Mutating a minibinder against an HNH nuclease domain-containing protein

The target is an HNH nuclease domain-containing protein from Roseobacteraceae.

Target sequence: MAQSNEYTTPRWARFKAAIIRRDMGVCQMCGAALVVGRKHHRSAVVDHIRPAVLRPDLFYDPENTRAICKRCHDTDCQRIERRHAGDAEAIARAKSRQHDIGVDGWPL

Starting binder sequence: MESYEEKEERFFERLKKEFGAEDWEFVKDVFIDLMLQNEDMDEFVGEVISFDEFVEIVRERKKEEEQ

A model of the two together, with the target as the first chain:
């Protein structure tokens, strides 16, 4: 990414809105209803499954994003990213552990 | 005829002059909240409320968060 402040653009804002709507306003890690436009532990964050610093080519790839709440982001996601620092695929595998069908075959 | 993207760029330029970098994440999230309240997300938020009305909403929400 040539610009360091892509997160400040209206393109990013519209992308974040689209991801939140795609994900039905529900945290994709804990299932809680997301809050938007207020400071709240359930406030929506767009999580890059493979972090943007490791895969800048996937910055606007909707398949590399999930809407999650701030609490899940600041706790579980940051822990996952620290444990597998520098390894985008290990991070993605750890983040893809879900109870629903199809992706539960990726345990750590 | 100006696109939604061009209108949004101008609106964001004005907002960046009104609010500092410290507040920008919050300002952006208020914009997103109002965008999500529209049934048609292709509609530019500035067609629904004025710039001054948007700024007031941000400042009101900031006061609530600080108290």
């Amino acid at each position: 990414m040539a610009q360091s402040n892509e997160y400040t653009t209206p393109r990013w804002a519209r992308f974040k809105a689209a991801i939140i709507r795609r994900d039905m306003g529900v945290c994709q890690m804990c299932g809680a209803a997301l809050v938007v436009g207020r400071k709240h532990h359930r406030s929506a964050v767009v999580d890059h499954i493979r972090p943007a610093v490791l895969r800048p080519d996937l910055f606007y790839d909707p398949e590399n994003t999930r809407a999650i709440c701030k609490r899940c982001h600041d706790t579980d996601c940051q822990r996952i990213e620290r444990r597998h620092a520098g390894d985008a695929e290990a991070i993605a595998r750890a983040k893809s552990r879900q109870h629903d069908i199809g992706v539960d075959g990726w345990p750590l | 005829m100006e696109s939604y993207e061009e209108k949004e760029e101008r609106f964001f330029e004005r907002l960046k002059k009104e609010f500092g970098a410290e507040d920008w994440e919050f300002v952006k999230d208020v914009f997103i909240d109002l965008m999500l309240q529209n049934e048609d997300m292709d509609e530019f938020v500035g067609e629904v409320i004025s710039f001054d009305e948007f700024v007031e909403i941000v400042r009101e929400r900031k006061k609530e968060e600080e108290q």

Every structure here is a computer model, and every binding outcome is predicted from those models rather than measured.

We begin with the binder mutant Leu36Glu + Glu65Asp, which behaves in the prediction as a severely compromised binder. In the parent sequence, Leu36 on the second helix rests against target Ala17, Ile20 and Val36, while Glu65 reaches target Lys39. The mutant has no reliable pose to inspect. A charge on that hydrophobic patch is plausibly costly, though we cannot separate the two mutations.

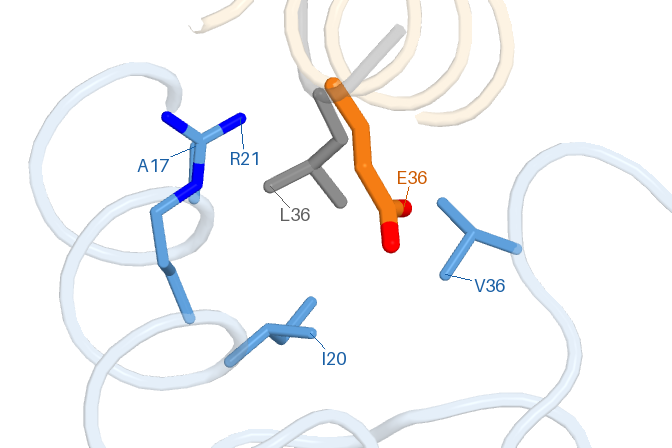
Leu36Glu is overlaid on the parent's pose near target Ala17, Ile20, Arg21 and Val36, with the old side chain gray, the new one orange and target residues blue. The close-ups each come from a single predicted structure, whose polar contacts are dashed; some don't hold up in repeat predictions, and the text doesn't count them.

The Lys16Arg + Asp42Glu mutant is expected to bind less tightly than the parent sequence. Lys16, on the binder's first helix, touches and hydrogen-bonds to target Thr8; arginine retains only a bond to that residue's backbone. Loop position 42 hardly participates either way. Binder Trp24 also loses its hydrogen bond to target Thr8, so the cost may be indirect.

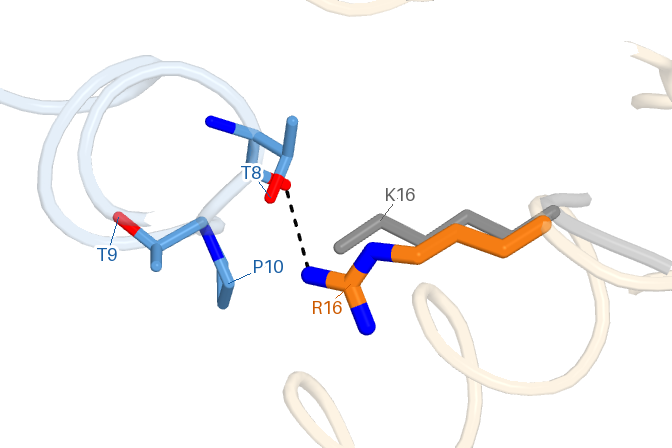
Lys16Arg is shown with target Thr8, Thr9 and Pro10.

In Val30Leu + Leu36Val, the binder's predicted hold on the target is weaker. Position 30 meets target Gly37 with either side chain. Valine at 36 still touches target Ala17 and Ile20 but no longer reaches the target's Val36, suggesting that hydrophobicity needs to come with sufficient length here.

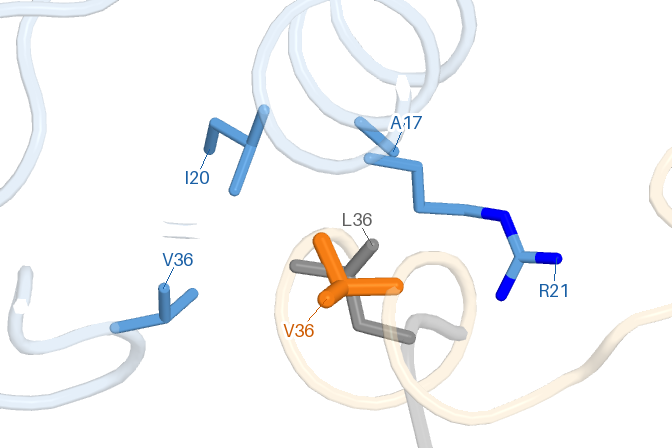
Leu36Val is shown with target Ala17, Ile20, Arg21 and Val36.

Next is Met35Asn + Arg61Asn: computed binding deteriorates sharply, and no dependable pose emerges. In the parent sequence, Met35 lies against target Arg14. Arg61, on the third helix, hydrogen-bonds to the backbone of target Gly37 and leans on target Arg38 despite their like charges. Short, polar asparagine may lack the reach for either job.

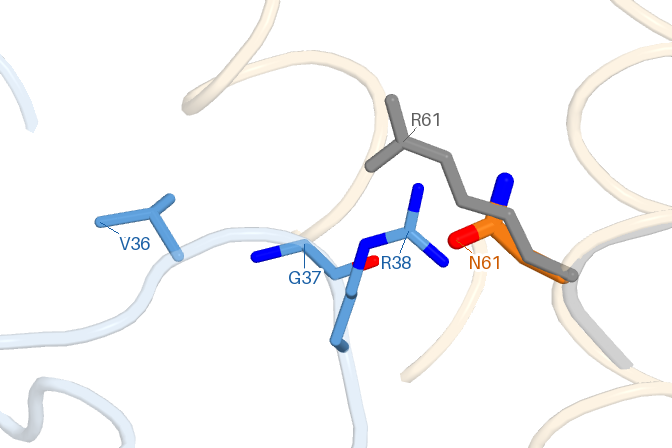
Arg61Asn is overlaid on the parent's pose near target Val36, Gly37 and Arg38.

Set against the parent sequence, Trp24Met + Met41Leu is predicted to be about equivalent, and we do not keep it. Methionine at 24, in the second helix, gives up tryptophan's hydrogen bond but still touches target Thr8. Leucine at loop position 41 keeps target Arg21 while letting go of target Ala17 and Ala18. A new contact between binder Glu25 and target Thr8 may partly compensate.

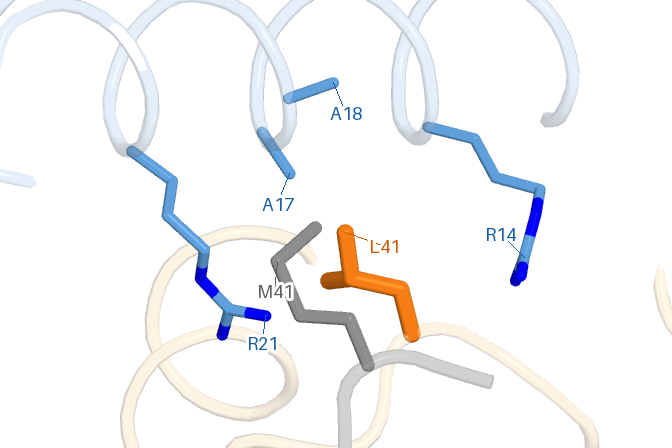
Met41Leu is shown with target Arg14, Ala17, Ala18 and Arg21.

Phe26His + Met35Phe is modelled as a much poorer binder. Phe26, in the second helix, lies against target Arg38, whereas histidine merely grazes target Gly37. Phenylalanine at 35 adds target Ala17 to its contact with target Arg14, but binder Asn38 loses its backbone bond to target Arg21. Both the more polar ring at 26 and the rigid bulk at 35 could be responsible.

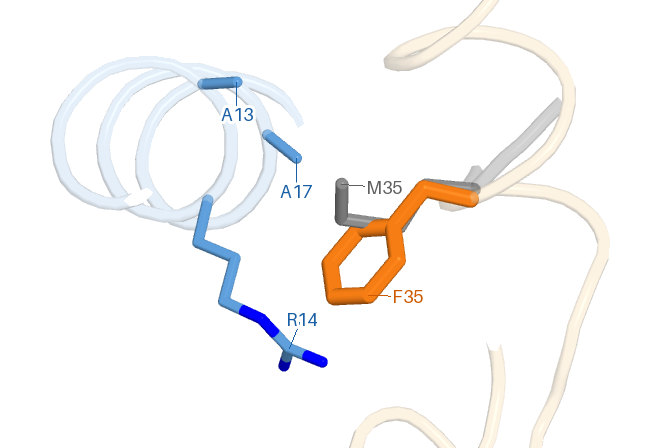
Met35Phe is shown with target Ala13, Arg14 and Ala17.

Lys28Thr + Lys62Leu should, by prediction, bind more tightly than the parent sequence. Lys28, in the second helix, reaches the backbone of target Tyr7 and touches target Trp12; threonine instead sits against target Ala13. Position 62, in the third helix, has no lasting contact before or after, and binder Tyr4 gains a hydrogen bond to target Arg14. Removing two positive charges may suit this lysine- and arginine-rich surface. This mutant becomes the parent sequence.

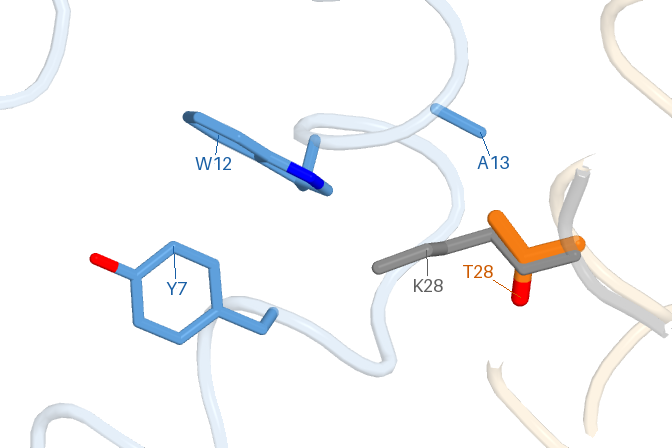
Lys28Thr is shown with target Tyr7, Trp12 and Ala13.

With Trp24Asn + Phe26His, the modelled grip on the target loosens. Asparagine still touches target Thr8, although it offers less nonpolar surface. Phe26 now spans target Arg38 and Lys39, and histidine retains only the lysine. Both mutants containing His26 lack the contact with target Arg38, which hints that phenylalanine suits that side chain better.

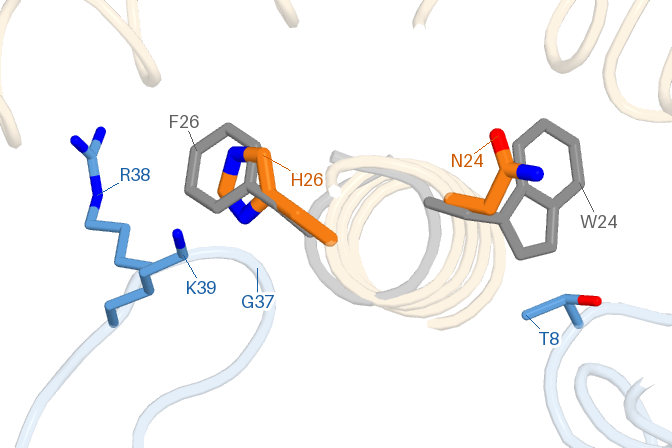
Phe26His and Trp24Asn are shown with target Thr8, Gly37, Arg38 and Lys39.

For Ile32Ala + Met35Leu, predicted binding improves. Ile32, in the second helix, touches target Ala13, Lys16, Ala17 and Val36; alanine keeps only Ala17. Leucine at 35 covers target Ala17 as well as Arg14. Binder Thr28 gains a hydrogen bond to target Lys16, and the backbone of binder Leu62 gains one to target Lys39. Perhaps a smaller residue at 32 lets the helix settle differently, though neither mutation is tested alone. We carry both forward in the parent sequence.

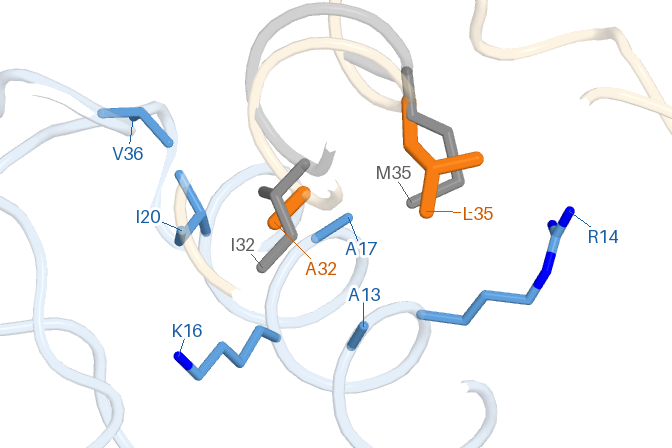
Ile32Ala and Met35Leu are shown with target Ala13, Arg14, Lys16, Ala17, Ile20 and Val36.

Compared with that parent, Phe12Tyr + Leu62Arg comes out far worse in the prediction. Phe12, on the first helix, covers target Thr9, Pro10 and Ala13; tyrosine trades Ala13 for target Thr8. Arginine at 62 loses the backbone bond to target Lys39. The added hydroxyl may fit poorly, or the restored positive charge may be unwelcome near a basic loop.

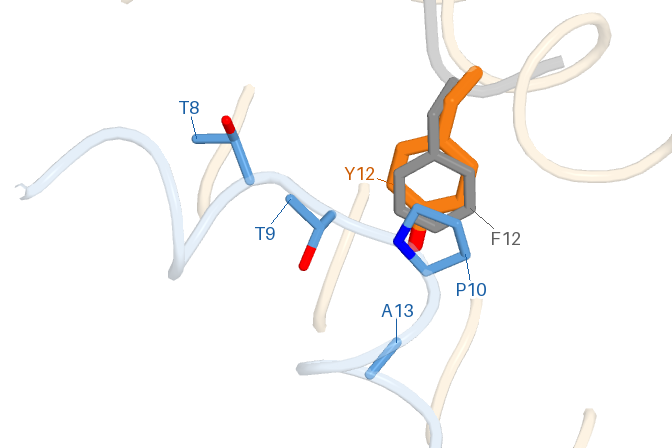
Phe12Tyr is shown with target Thr8, Thr9, Pro10 and Ala13.

Trp24Tyr + Asp42Gln behaves in the model much like the parent sequence, which we retain. Tyrosine lies against target Thr8 as tryptophan does, and glutamine, like aspartate, only brushes target Arg14. Although neighboring contacts shuffle, both positions seem to have some latitude.

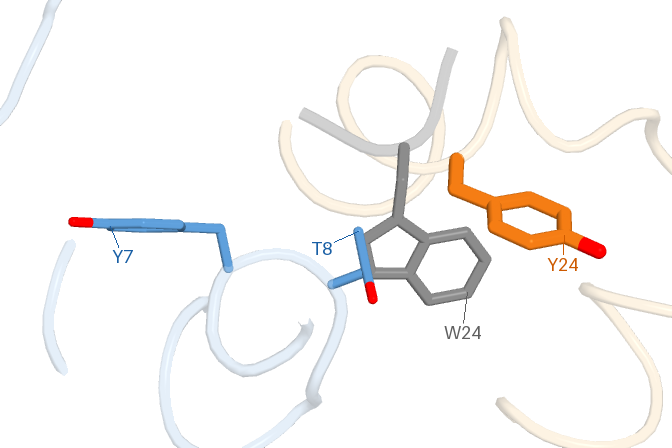
Trp24Tyr is shown with target Tyr7 and Thr8.

Glu8Gln + Thr28Asp is expected to bind far less tightly, and the model cannot place it with confidence. Glu8, on the first helix, touches target Pro10 and forms a salt bridge with target Arg14, which neutral glutamine cannot do. Aspartate at 28 might pair with target Lys16, but it lacks threonine's methyl group to set against target Ala13. Either change could matter.

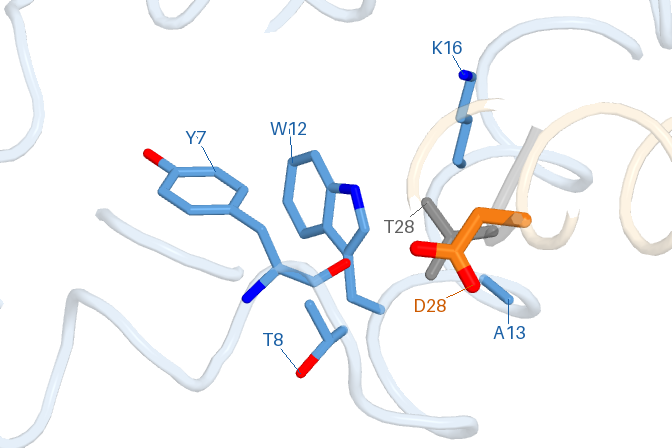
Thr28Asp is shown with target Tyr7, Thr8, Trp12, Ala13 and Lys16.

In Phe12Glu + Lys16Arg, the computed hold is much weaker. Glutamate touches target Pro10 but loses Thr9 and Ala13, while arginine preserves the hydrogen bond to target Thr8. The missing ring is a natural suspect, since this patch offers no charged partner for glutamate. However, Lys16Arg also appeared in an earlier weakened mutant, so it may share the blame.

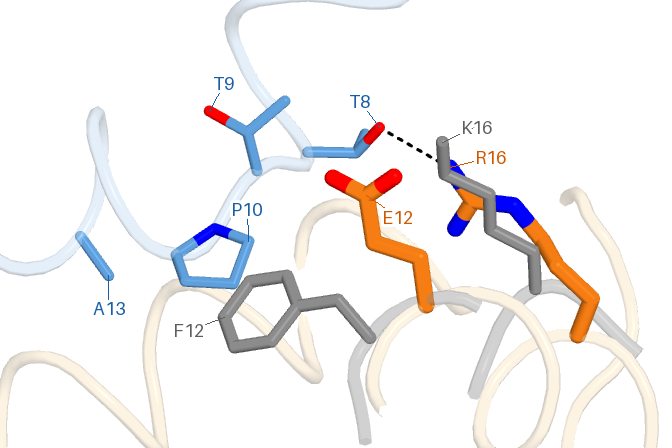
Phe12Glu and Lys16Arg are shown with target Thr8, Thr9, Pro10 and Ala13.

Now take Leu36Met + Arg61Met: predicted binding falls steeply, leaving no trustworthy pose. In the parent sequence, Leu36 nestles among target Ala17, Ile20, Arg21 and Val36, and flexible methionine may fill that space less well. At 61, methionine removes a like-charge encounter with target Arg38, but its side chain cannot donate arginine's hydrogen bond to target Gly37.

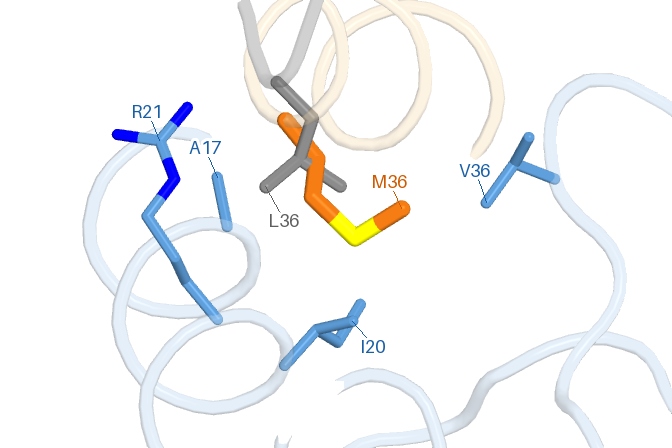
Leu36Met is overlaid on the parent's pose near target Ala17, Ile20, Arg21 and Val36.

Relative to the parent sequence, Asp33Glu + Glu64His is computed to be far worse. Glutamate at 33, in the second helix, keeps target Val36 and adds Gly37. Histidine at 64, in the binder's tail, forfeits both the salt bridge to target Arg38 and a backbone bond to target Lys39. Binder Thr28 and Leu62 lose contacts too. The lost charge pair is a plausible cause, though it is not isolated.

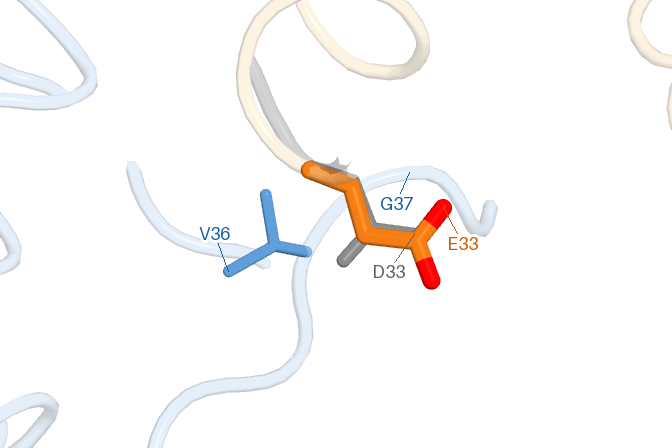
Asp33Glu is shown with target Val36 and Gly37.

Leu36Phe + Gln67Met acts as a greatly weakened binder in the prediction. Phenylalanine touches target Ile20 and Arg21 but misses Ala17 and Val36, suggesting a mismatch of shape. At the binder's end, Gln67 engages target Lys39, His40 and His41, largely through backbone hydrogen bonds; methionine keeps only the bond to Lys39.

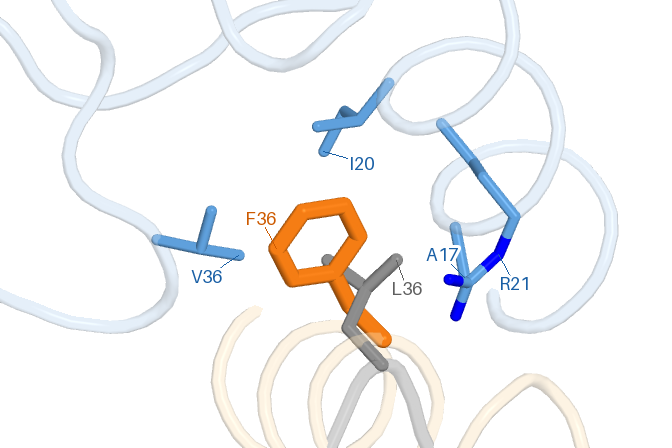
Leu36Phe is shown with target Ala17, Ile20, Arg21 and Val36.

Tyr4Leu + Trp24Met is predicted to bind more tightly than the parent sequence. Position 4, on the first helix, just skims target Arg14 with either residue, and methionine at 24 maintains the contact with target Thr8. Binder Phe12 and Thr28 now touch Thr8 too, and binder Glu25 meets target Tyr7, while binder Lys16 and Thr28 lose hydrogen bonds. These exchanges do not clearly explain the gain, and Trp24Met was earlier part of a neutral pair. We keep both mutations.

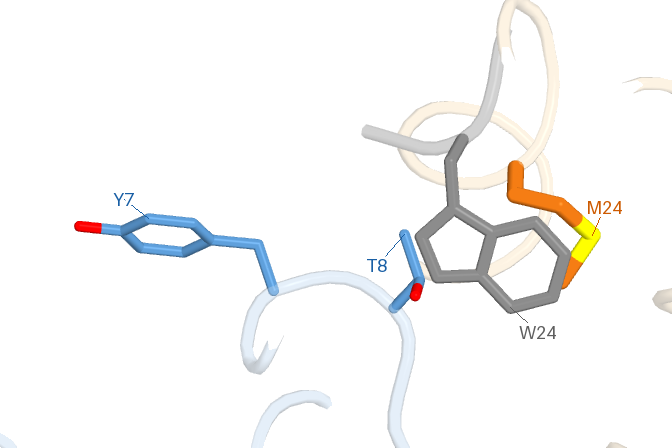
Trp24Met is shown with target Tyr7 and Thr8.

That gives us the best design overall, Tyr4Leu + Trp24Met + Lys28Thr + Ile32Ala + Met35Leu + Lys62Leu. It has a confidently modelled interface and is predicted to bind far better than the starting binder.

Final binder sequence: MESLEEKEERFFERLKKEFGAEDMEFVTDVFADLLLQNEDMDEFVGEVISFDEFVEIVRERLKEEEQ

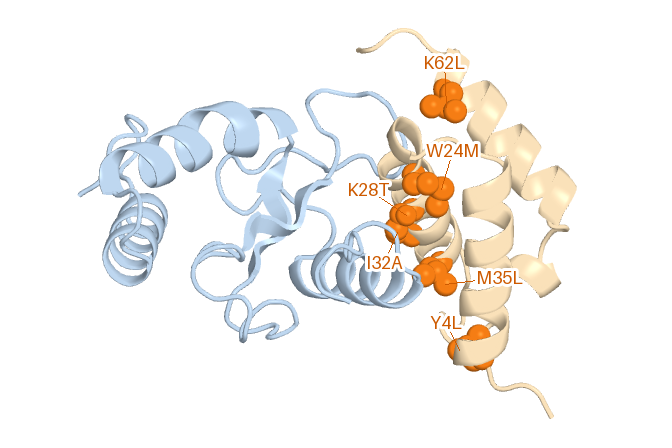
The final complex shows the target in pale blue, the binder in pale orange and the side chains that differ from the start as orange spheres.

So what does this target want? Remembering that every mutation came with a partner, the predictions favor a binder whose second helix presents compact side chains to the target's helical face: threonine at 28 and alanine at 32 near target Ala13, and leucines at 35 and 36 around target Ala17. Leu36 looks especially particular, since every mutant replacing it fares worse. Phe12 covers the target's Thr8 to Pro10, and Phe26 covers its Gly37 to Lys39.

Around these contacts, the models favor acids facing the target's basic residues, with binder Glu8, Asp29 and Glu64 meeting target Arg14, Lys16 and Arg38, respectively. They also favor keeping binder Arg61 for its bond to target Gly37, and a tail that follows the target's Lys39 to His41. Binder position 24 accepts methionine or a large aromatic residue. The changes they suggest avoiding are charge at 12, 28 or 36, added polarity at 26 or 35, large rings at 35 or 36, positive charge at 62, and loss of the acids at 8 and 64.